# Nanobody design against a YCII-related domain protein

The target is a YCII-related domain protein from Actinomycetes.

Target sequence: MSSYLLSVYNPAGSHEREFGPYPNAADMEAAFARTAEFNEFLQNSGTLVFAAGLSAPTLGVTVAPDGALIDGPAFHAESYLGGFWIIRAADFDVATRIAAQAAVACGGKVEVRQMESPED

Starting nanobody (both chains are numbered sequentially): QVQLVESGGGLVQAGGSLRLSCGASGTIFKFYNMGWYRQASGKQRELVASIFTSGSTKYADSVKGRFTISRDNAKNTVYLQMNSLKPEDTAVYYCKAYRWSLFGYAAYWGQGTQVTVSS

A model of the two together, with the target as the first chain:
């Protein structure tokens, strides 16, 4: 069993729209319902390690090595990390199948990366 | 959990001005986008103005150039300065706080404040 990071990226400007990346309230509510159901599945199967949504990128601060504080994200980008799941799966193929369910649930792309273990 | 309280409504003659305030209780204000909405009798509630956490603003076409939304995060307050008021601006004005994240949408509404513009 290895751990995998499943990351959701939202287009820049999503937090300046009433329904975020969704075109309307109905689509947003449907996505949240599917995501809640997906999260329950992960919990009941013992697959979920941790999950969180993140605040808007403009509410963040970037800290430089010299301690300087720069308001907002580290880079200008077309998309920013909006949230993630950390899951346990037997291998990358299993993690990818789980990520496919996550992508259907949230209605967006989900990036899958294996978390490295320093004790291996 | 979050309470929003509007104030500053009232009766004003056409061409006059009013300043609406919306105070938020709690520590969530800086994490939320804020908006003013209005509902005239017998009509659907409509967006008037929004101010985002970034400080960016948006306005309904019907109020551009006459209304200004602003926020003071230190006072947990959002304002709507309404100038050159018209009888068509008569409505109950509601404050809204909202945000979305991967796992949900949170939105809160105030109780509303009446604005009446006489000719």
């Amino acid at each position: 069993m290895s751990s995998y990071l499943l990351s959701v990226y939202n287009p820049a400007g999503s937090h300046e729209r009433e329904f975020g990346p969704y075109p309307n309230a109905a689509d947003m509510e449907a996505a949240f319902a599917r995501t809640a159901e997906f999260n329950e599945f992960l919990q009941n199967s013992g697959t979920l390690v941790f999950a969180a949504g993140l605040s808007a990128p403009t509410l963040g601060v970037t800290v430089a090595p010299d301690g300087a504080l720069i308001d907002g994200p580290a880079f200008h980008a077309e998309s920013y990390l909006g949230g993630f799941w950390i899951i346990r799966a037997a291998d990358f193929d299993v993690a990818t199948r789980i990520a496919a369910q996550a992508a259907v649930a949230c209605g967006g792309k989900v990036e899958v990366r294996q978390m490295e273990s320093p004790e291996d | 959990q979050v309470q929003l309280v509007e104030s500053g409504g009232g009766l004003v003659q056409a061409g006059g001005s009013l300043r609406l305030s919306c105070g938020a209780s709690g520590t969530i204000f800086k994490f939320y986008n804020m908006g003013w909405y209005r509902q005239a009798s017998g009509k659907q509630r409509e967006l008037v103005a929004s101010i985002f956490t970034s400080g960016s603003t948006k306005y309904a076409d019907s109020v551009k150039g006459r209304f200004t939304i602003s926020r003071d995060n230190a006072k947990n307050t959002v304002y709507l300065q309404m100038n050159s008021l018209k009888p068509e601006d008569t409505a109950v004005y509601y404050c809204k706080a909202y945000r979305w994240s991967l796992f949900g949408y949170a939105a809160y509404w105030g109780q509303g404040t009446q604005v009446t513009v006489s000719s």

Every structure and binding outcome described here comes from computation, and nothing has been measured.

## CDR2 and the tip of CDR3

The first variant, Ser56→Asp + Leu102→Tyr, has weaker predicted binding than the starting design. In that design, Ser56 of CDR2 forms a hydrogen bond with the target's Glu16, while Leu102 of CDR3 rests against the target's strand residues Val8, Gly83 and Trp85. The variant cannot be placed reliably, so its contacts are unknown. Aspartate may be repelled by Glu16, and tyrosine may fit poorly where leucine sat, but the effects cannot be separated. The starting design remains the running best.

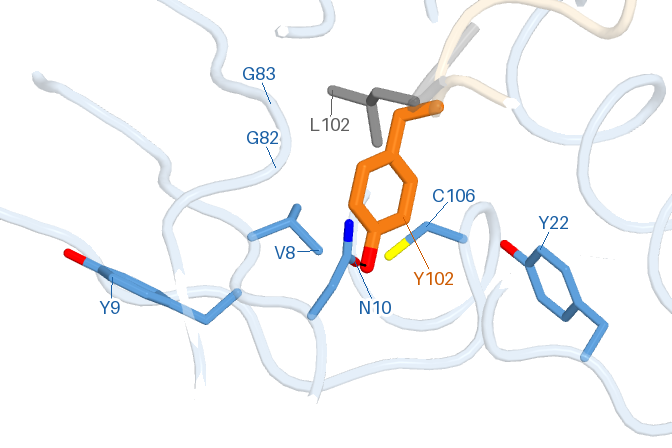
Leu102→Tyr among target residues including Val8, Asn10, Tyr22 and Gly83, with the old side chain in gray, the new one in orange and the target's residues in blue. Here and below, any dashes link polar atoms that lie close in one sampled model; the text goes by what most predictions agree on, which may be fewer bonds.

Ser54→Asp + Ser56→Arg, both in CDR2, raises predicted affinity and becomes the running best. Arg56 replaces the serine's hydrogen bond to the target's Glu16 with a salt bridge, and the binder's Tyr98 gains a hydrogen bond to the backbone of the same glutamate. Asp54 still lies against the target's Thr58 but gives up the bond that Ser54 made to Glu16. Pairing a positive side chain with the glutamate is the likelier source of the gain, although neither mutation is tested alone.

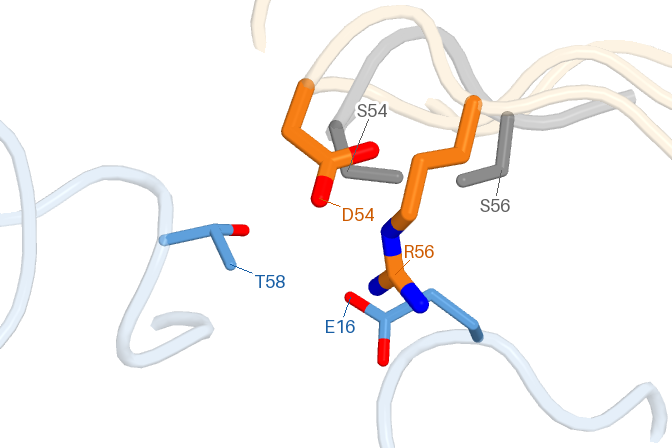
Ser54→Asp + Ser56→Arg beside the target's Glu16 and Thr58.

The calculation disfavors Ser101→Gly + Gly104→Asp in CDR3, and the pair is dropped. Ser101 only grazes the target's His15, Phe32 and Leu54, and glycine retains just the touch on Phe32. Position 104 brushes Phe32 before and after, while the binder's Thr53 gains a hydrogen bond to the target's Glu16. These small shifts do not explain the loss. A more flexible loop, or a charge beside an aromatic ring, might contribute.

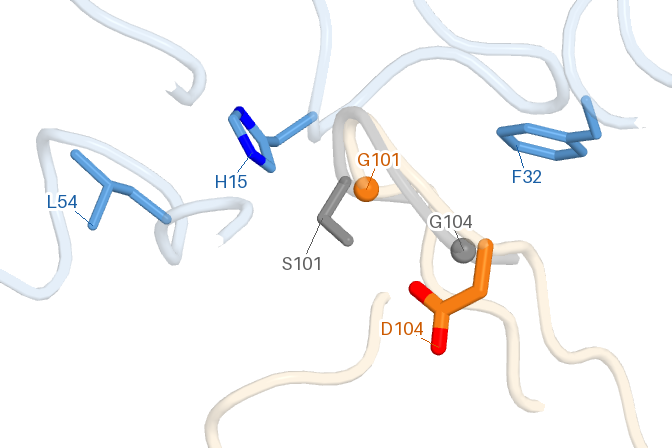
Ser101→Gly + Gly104→Asp near the target's His15, Phe32 and Leu54.

With Phe52→Leu + Gly104→Leu, predicted binding is much weaker, and the running best stands. Phe52 of CDR2 lies against the target's Glu16, whereas Gly104 scarcely reaches the target's Phe32. The modelled position of the variant is too uncertain to show what either leucine does, leaving the cause unresolved.

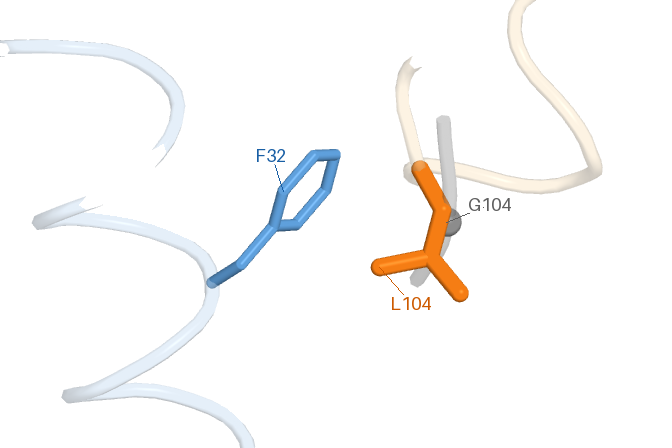
Gly104→Leu near the target's Phe32, with the variant laid onto the earlier design's pose.

## CDR1 and the central residues of CDR3

Lys30→Arg + Gly104→Thr is favored by the calculation, and both mutations are carried forward. Position 30 in CDR1 keeps its positive charge and its faint contact with the target's Leu59, and Thr104 stays at the edge of the target's Phe32. The visible changes lie elsewhere: the binder's Trp100 now packs against Phe32, and its Leu102 loses contact with the target's Gly82. This suggests a small resettling of CDR3, perhaps because threonine restricts the backbone more than glycine does.

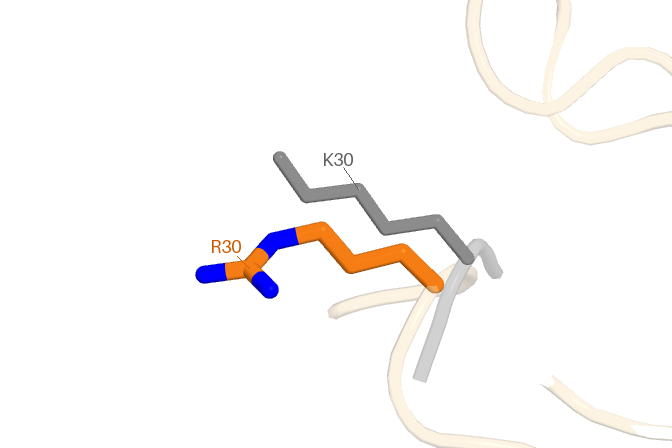
Lys30→Arg, with no target residue close enough to be drawn.

Predicted affinity falls sharply for Arg30→Pro + Ser101→Arg, which is discarded. Both original residues are peripheral, with Arg30 near the target's Leu59 and Ser101 near its His15, Phe32 and Leu54. No dependable binding geometry emerges for the variant. Proline could distort CDR1, or the long arginine could crowd a space that suits serine, so a light contact need not mean that a position is free to change.

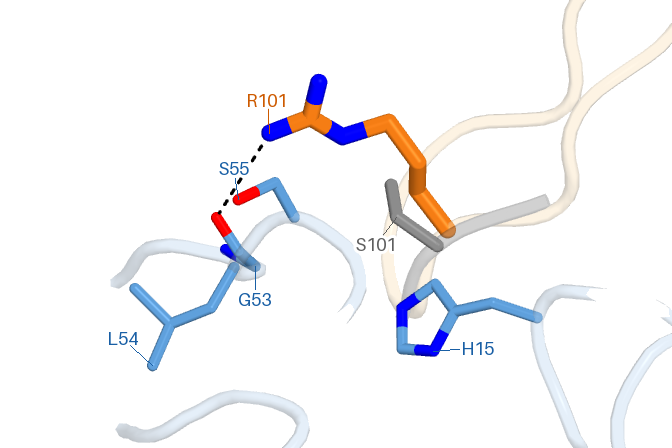
Ser101→Arg near the target's His15, Gly53, Leu54 and Ser55.

Arg30→Tyr + Asn33→Lys, both in CDR1, gives weaker predicted binding and is not kept. Tyr30 engages the target's Leu59 more fully than arginine did, packing against it and forming a hydrogen bond to its backbone. Lys33 exchanges the asparagine's bond to the target's His15 backbone for one to the Glu16 backbone. The binder's Thr53 also bonds to Glu16 and its Leu102 regains the target's Gly82, but Arg56 loses its salt bridge. The rearrangement around Glu16 may cost more than the new contacts return.

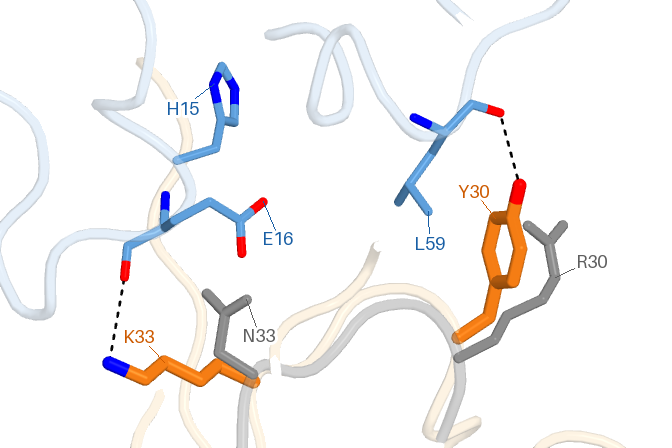
Arg30→Tyr + Asn33→Lys beside the target's His15, Glu16 and Leu59.

The calculation strongly disfavors Trp100→Tyr + Thr104→Glu, leaving the running best unchanged. Trp100 of CDR3 is extensively enclosed, meeting the target's Asn10, Ser14, His15, the loop from Phe19 to Tyr22, and the helical residues Met28 and Phe32. Thr104 merely skims Phe32, and the variant yields no trustworthy complex. The smaller tyrosine ring probably cannot fill the tryptophan's site. Glutamate may share the blame, since the earlier variant with an acid at position 104 was also disfavored.

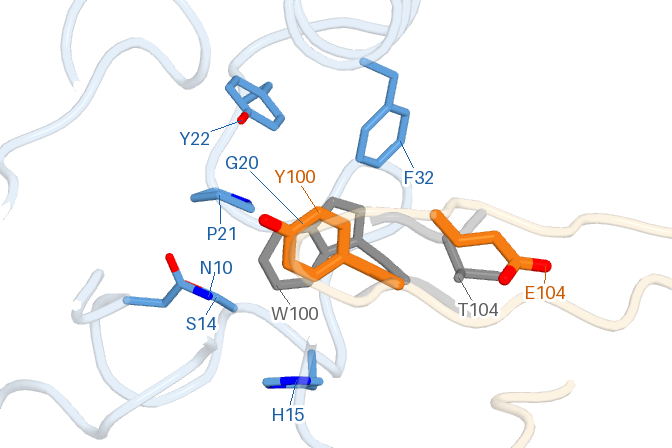
Trp100→Tyr + Thr104→Glu among target residues including Asn10, His15, Pro21, Tyr22 and Phe32.

## Around the target's Glu16 and Glu18

Arg30→Lys + Asp54→Ser + Thr104→Tyr leaves predicted affinity about the same, so the running best is retained. Ser54 removes a negative charge close to the target's Glu16 and keeps the contact with its Thr58, but forms no hydrogen bond to the glutamate in this model. Lys30 and Tyr104 remain marginal to the target's Leu59 and Phe32, respectively. Each mutation may matter little, or their effects may cancel. Position 104 can apparently hold a large ring, so bulk alone is an unlikely explanation for the earlier leucine result.

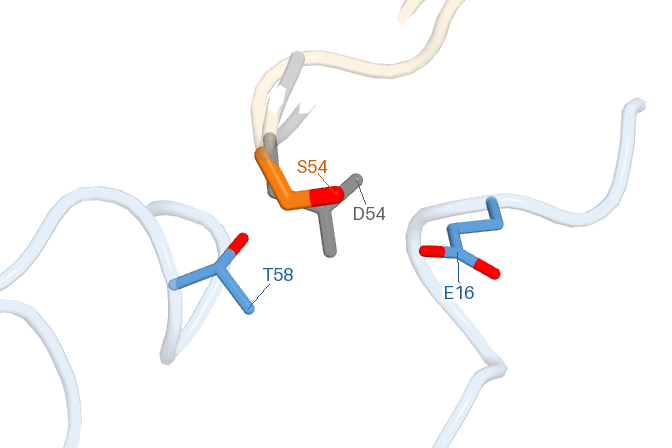
Asp54→Ser beside the target's Glu16 and Thr58.

Predicted binding is stronger with Phe52→Ala + Thr53→Val + Tyr98→Trp, which becomes the running best. In CDR2, Ala52 still meets the target's Glu16 despite its small size, and Val53 adds contact with Glu16 to the threonine's packing against the target's Leu59. In CDR3, Trp98 keeps the tyrosine's contact with the target's Glu18, extends over Arg17, and moves the backbone hydrogen bond from Glu16 to Arg17.

Nearby, the binder's Asn33 settles against Glu16, and its framework residue Tyr37 both touches Glu18 and forms a hydrogen bond with it. A closer fit along this stretch of the target plausibly outweighs the loss of the Arg56 salt bridge and of Trp100's contact with the target's Phe19. The credit belongs to the mutations jointly, though the result does indicate that position 52 need not be aromatic.

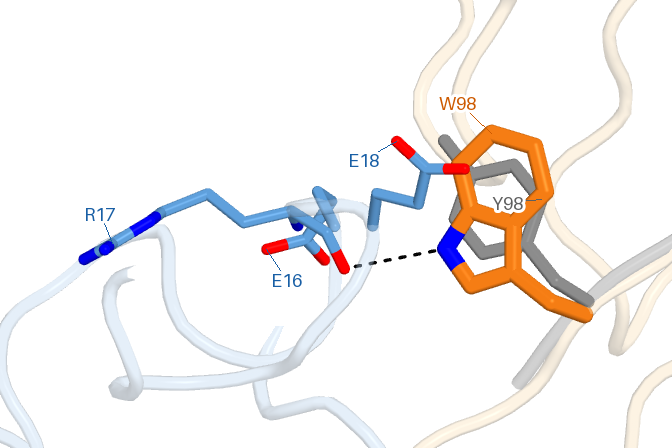
Tyr98→Trp alongside the target's Glu16, Arg17 and Glu18.

Asn33→Arg + Phe103→Leu lowers predicted affinity greatly and is set aside. Asn33 of CDR1 bonds to the target's His15 backbone and lies against Glu16, while Phe103 of CDR3 covers the target's strand residues Ala51, Ala52, Gly53 and Trp85. The variant's placement is uncertain. Leucine lacks the flat ring that suits such a shallow surface, and arginine, like the lysine tried earlier, may be too long for position 33.

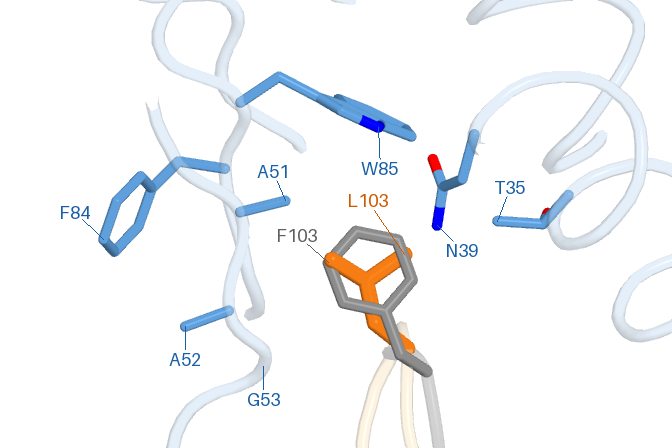
Phe103→Leu among target residues including Ala51, Ala52, Gly53 and Trp85.

For Lys96→Gln + Leu102→Glu in CDR3, predicted binding is weaker, and neither mutation is kept. Lys96 forms a salt bridge with the target's Glu18, whereas glutamine makes no lasting contact. The binder's Tyr37 also stops packing against Glu18, and its Tyr105 loses a bond to that residue's backbone, although the Arg56 bridge to the target's Glu16 returns. Glu102 preserves the leucine's contacts with the target's Val8 and Gly83 and adds a hydrogen bond to Asn10. The looser hold on Glu18 and the cost of placing a charge on a largely nonpolar surface are both reasonable explanations.

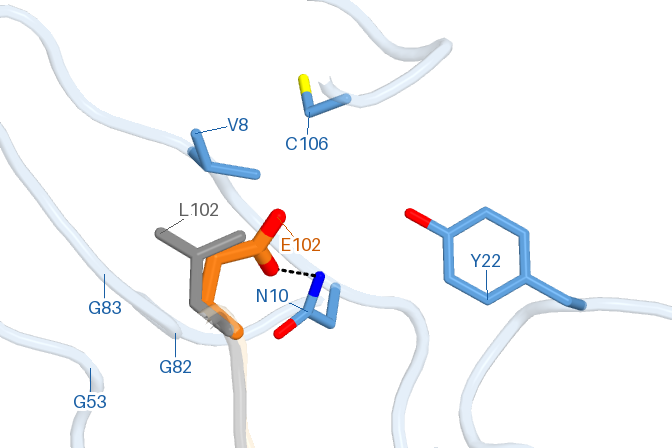
Leu102→Glu among target residues including Val8, Asn10 and Gly83.

## The rim of the interface

Lys58→Asp + Arg99→Lys has higher predicted affinity and takes over as the running best. The binder's position 58, in CDR2, has no persistent contact with the target as either residue. Arg99 of CDR3 just reaches the target's Ser55, and lysine loses even that. The contacts therefore offer no explanation for the improvement.

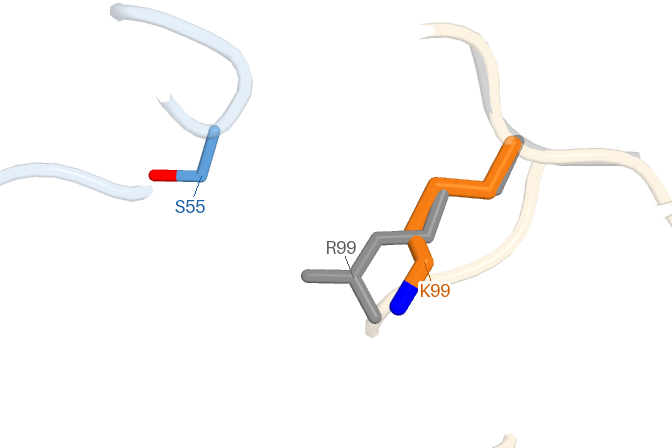
Arg99→Lys near the target's Ser55.

The calculation favors Phe31→Glu + Asp54→Ser, and the pair is carried forward. Glu31 in CDR1 lies against the target's Leu59 as the phenylalanine did, so that contact does not require a ring. Restoring Ser54 removes the like charge beside the target's Glu16, and this time both its side chain and its backbone form hydrogen bonds with the glutamate. Ser54 keeps its contact with the target's Thr58, which the binder's Val53 now reaches too. The same reversion appeared in the variant with no net change, so any benefit may depend on the remodelled CDR2 around it, or the gain may come from Glu31.

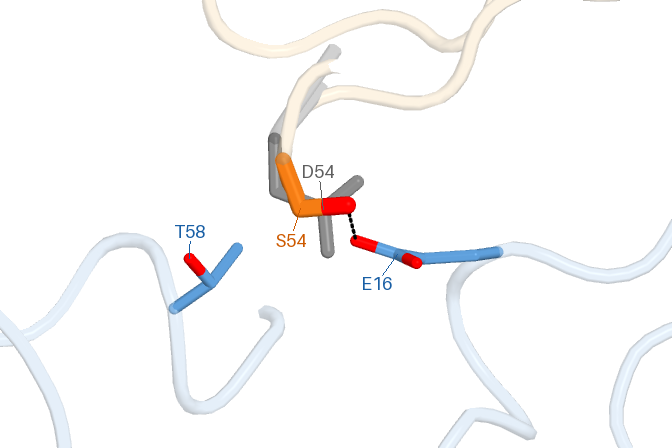
Asp54→Ser next to the target's Glu16 and Thr58.

## CDR3 against the target's strands

Lys96→Tyr + Leu102→Arg makes predicted binding much weaker and is not adopted. Tyr96 hardly reaches the target's Glu18, so the salt bridge disappears. Where leucine met the target's Val8 and Gly83, Arg102 packs against Val8, Asn10 and Gly82, with hydrogen bonds to Asn10, Tyr22 and the backbones of Tyr9 and Cys106. Meanwhile, the binder's Tyr37 loses its packing against Glu18, and Val53 draws away from the target's Glu16 and Thr58. The new bonds apparently fail to repay these losses and the likely cost of burying a charge. As with the glutamine variant, the effects at positions 96 and 102 cannot be disentangled.

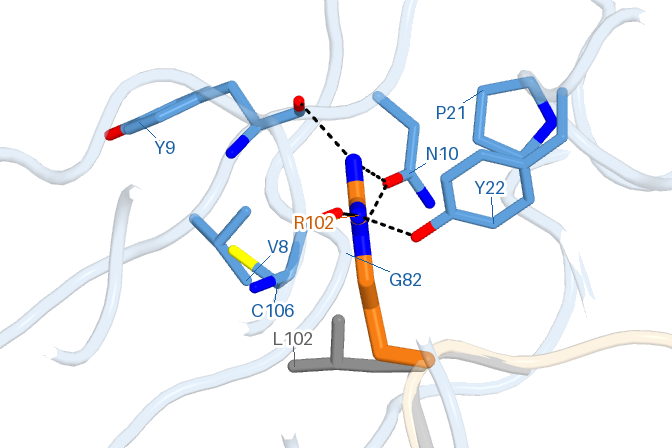
Leu102→Arg among target residues including Val8, Tyr9, Asn10, Tyr22 and Cys106.

Predicted affinity is far lower for Leu102→Phe + Phe103→Arg, and the running best holds. The original residues together cover the target's Val8, Gly83, Ala51 to Gly53 and Trp85, and the model finds no convincing arrangement for their replacements. Arginine probably suits this nonpolar surface poorly, while phenylalanine, like tyrosine before it, may be the wrong shape for position 102.

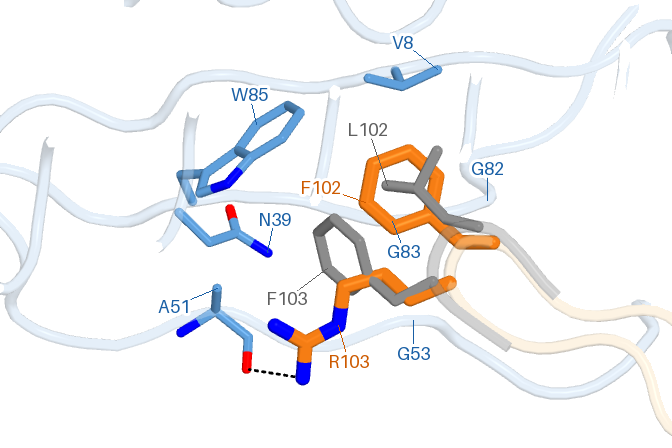
Leu102→Phe + Phe103→Arg among target residues including Val8, Ala51, Gly53, Gly83 and Trp85.

## The interface as a whole

The best design overall is the one reached with Phe31→Glu + Asp54→Ser. Its predicted binding is far stronger than that of the starting nanobody, and its interface is modelled with confidence. Relative to the start, it carries Lys30→Arg + Phe31→Glu + Phe52→Ala + Thr53→Val + Ser56→Arg + Lys58→Asp + Tyr98→Trp + Arg99→Lys + Gly104→Thr.

Final sequence: QVQLVESGGGLVQAGGSLRLSCGASGTIFREYNMGWYRQASGKQRELVASIAVSGRTDYADSVKGRFTISRDNAKNTVYLQMNSLKPEDTAVYYCKAWKWSLFTYAAYWGQGTQVTVSS

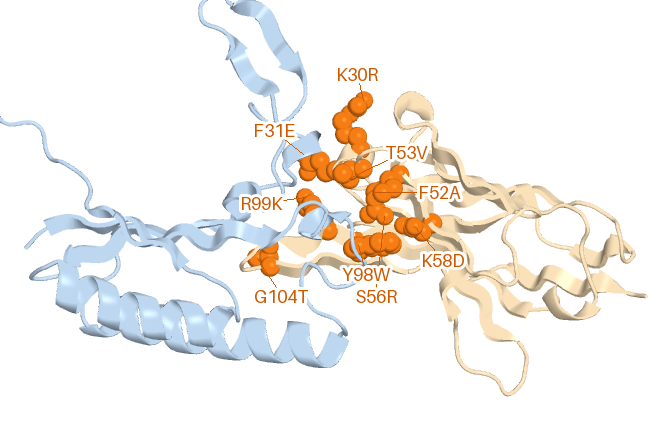
The final complex, with the target in pale blue, the binder in pale orange and the side chains that differ from the start as orange spheres.

The predictions favor a binder with a hydrophobic CDR3 tip. Trp100 fills the site bounded by the target's Asn10, Ser14, His15, Gly20 to Tyr22, Met28 and Phe32. Leu102 supplies an aliphatic side chain for the target's Val8 and Gly83, and Phe103 a flat ring for its Ala51 to Gly53 and Trp85. Tyr105 adds aromatic packing against the target's Met28 and Phe32.

Along the target's His15 to Glu18, the predictions favor hydrogen-bond donors and positive charges supported by close packing. Glu18 is held by the binder's Lys96, Tyr37 and Trp98, and the tryptophan also engages Arg17. Glu16 is surrounded by the compact Asn33, Ala52, Val53 and Ser54, together with Arg56, whose salt bridge varies between models but is present in the final one.

Because mutations were always tested in combination, the cautions are inferences. The calculation disfavors variants that replace the binder's Trp100, Phe103, Lys96 or Ser101, or that put a charge or an aromatic ring at position 102. The same holds for long basic residues at 33, proline at 30, and acids at 56 or 104. Additional hydrogen bonds do not by themselves raise predicted affinity, and the favored designs all keep the hydrophobic tip and the salt bridge to the target's Glu18.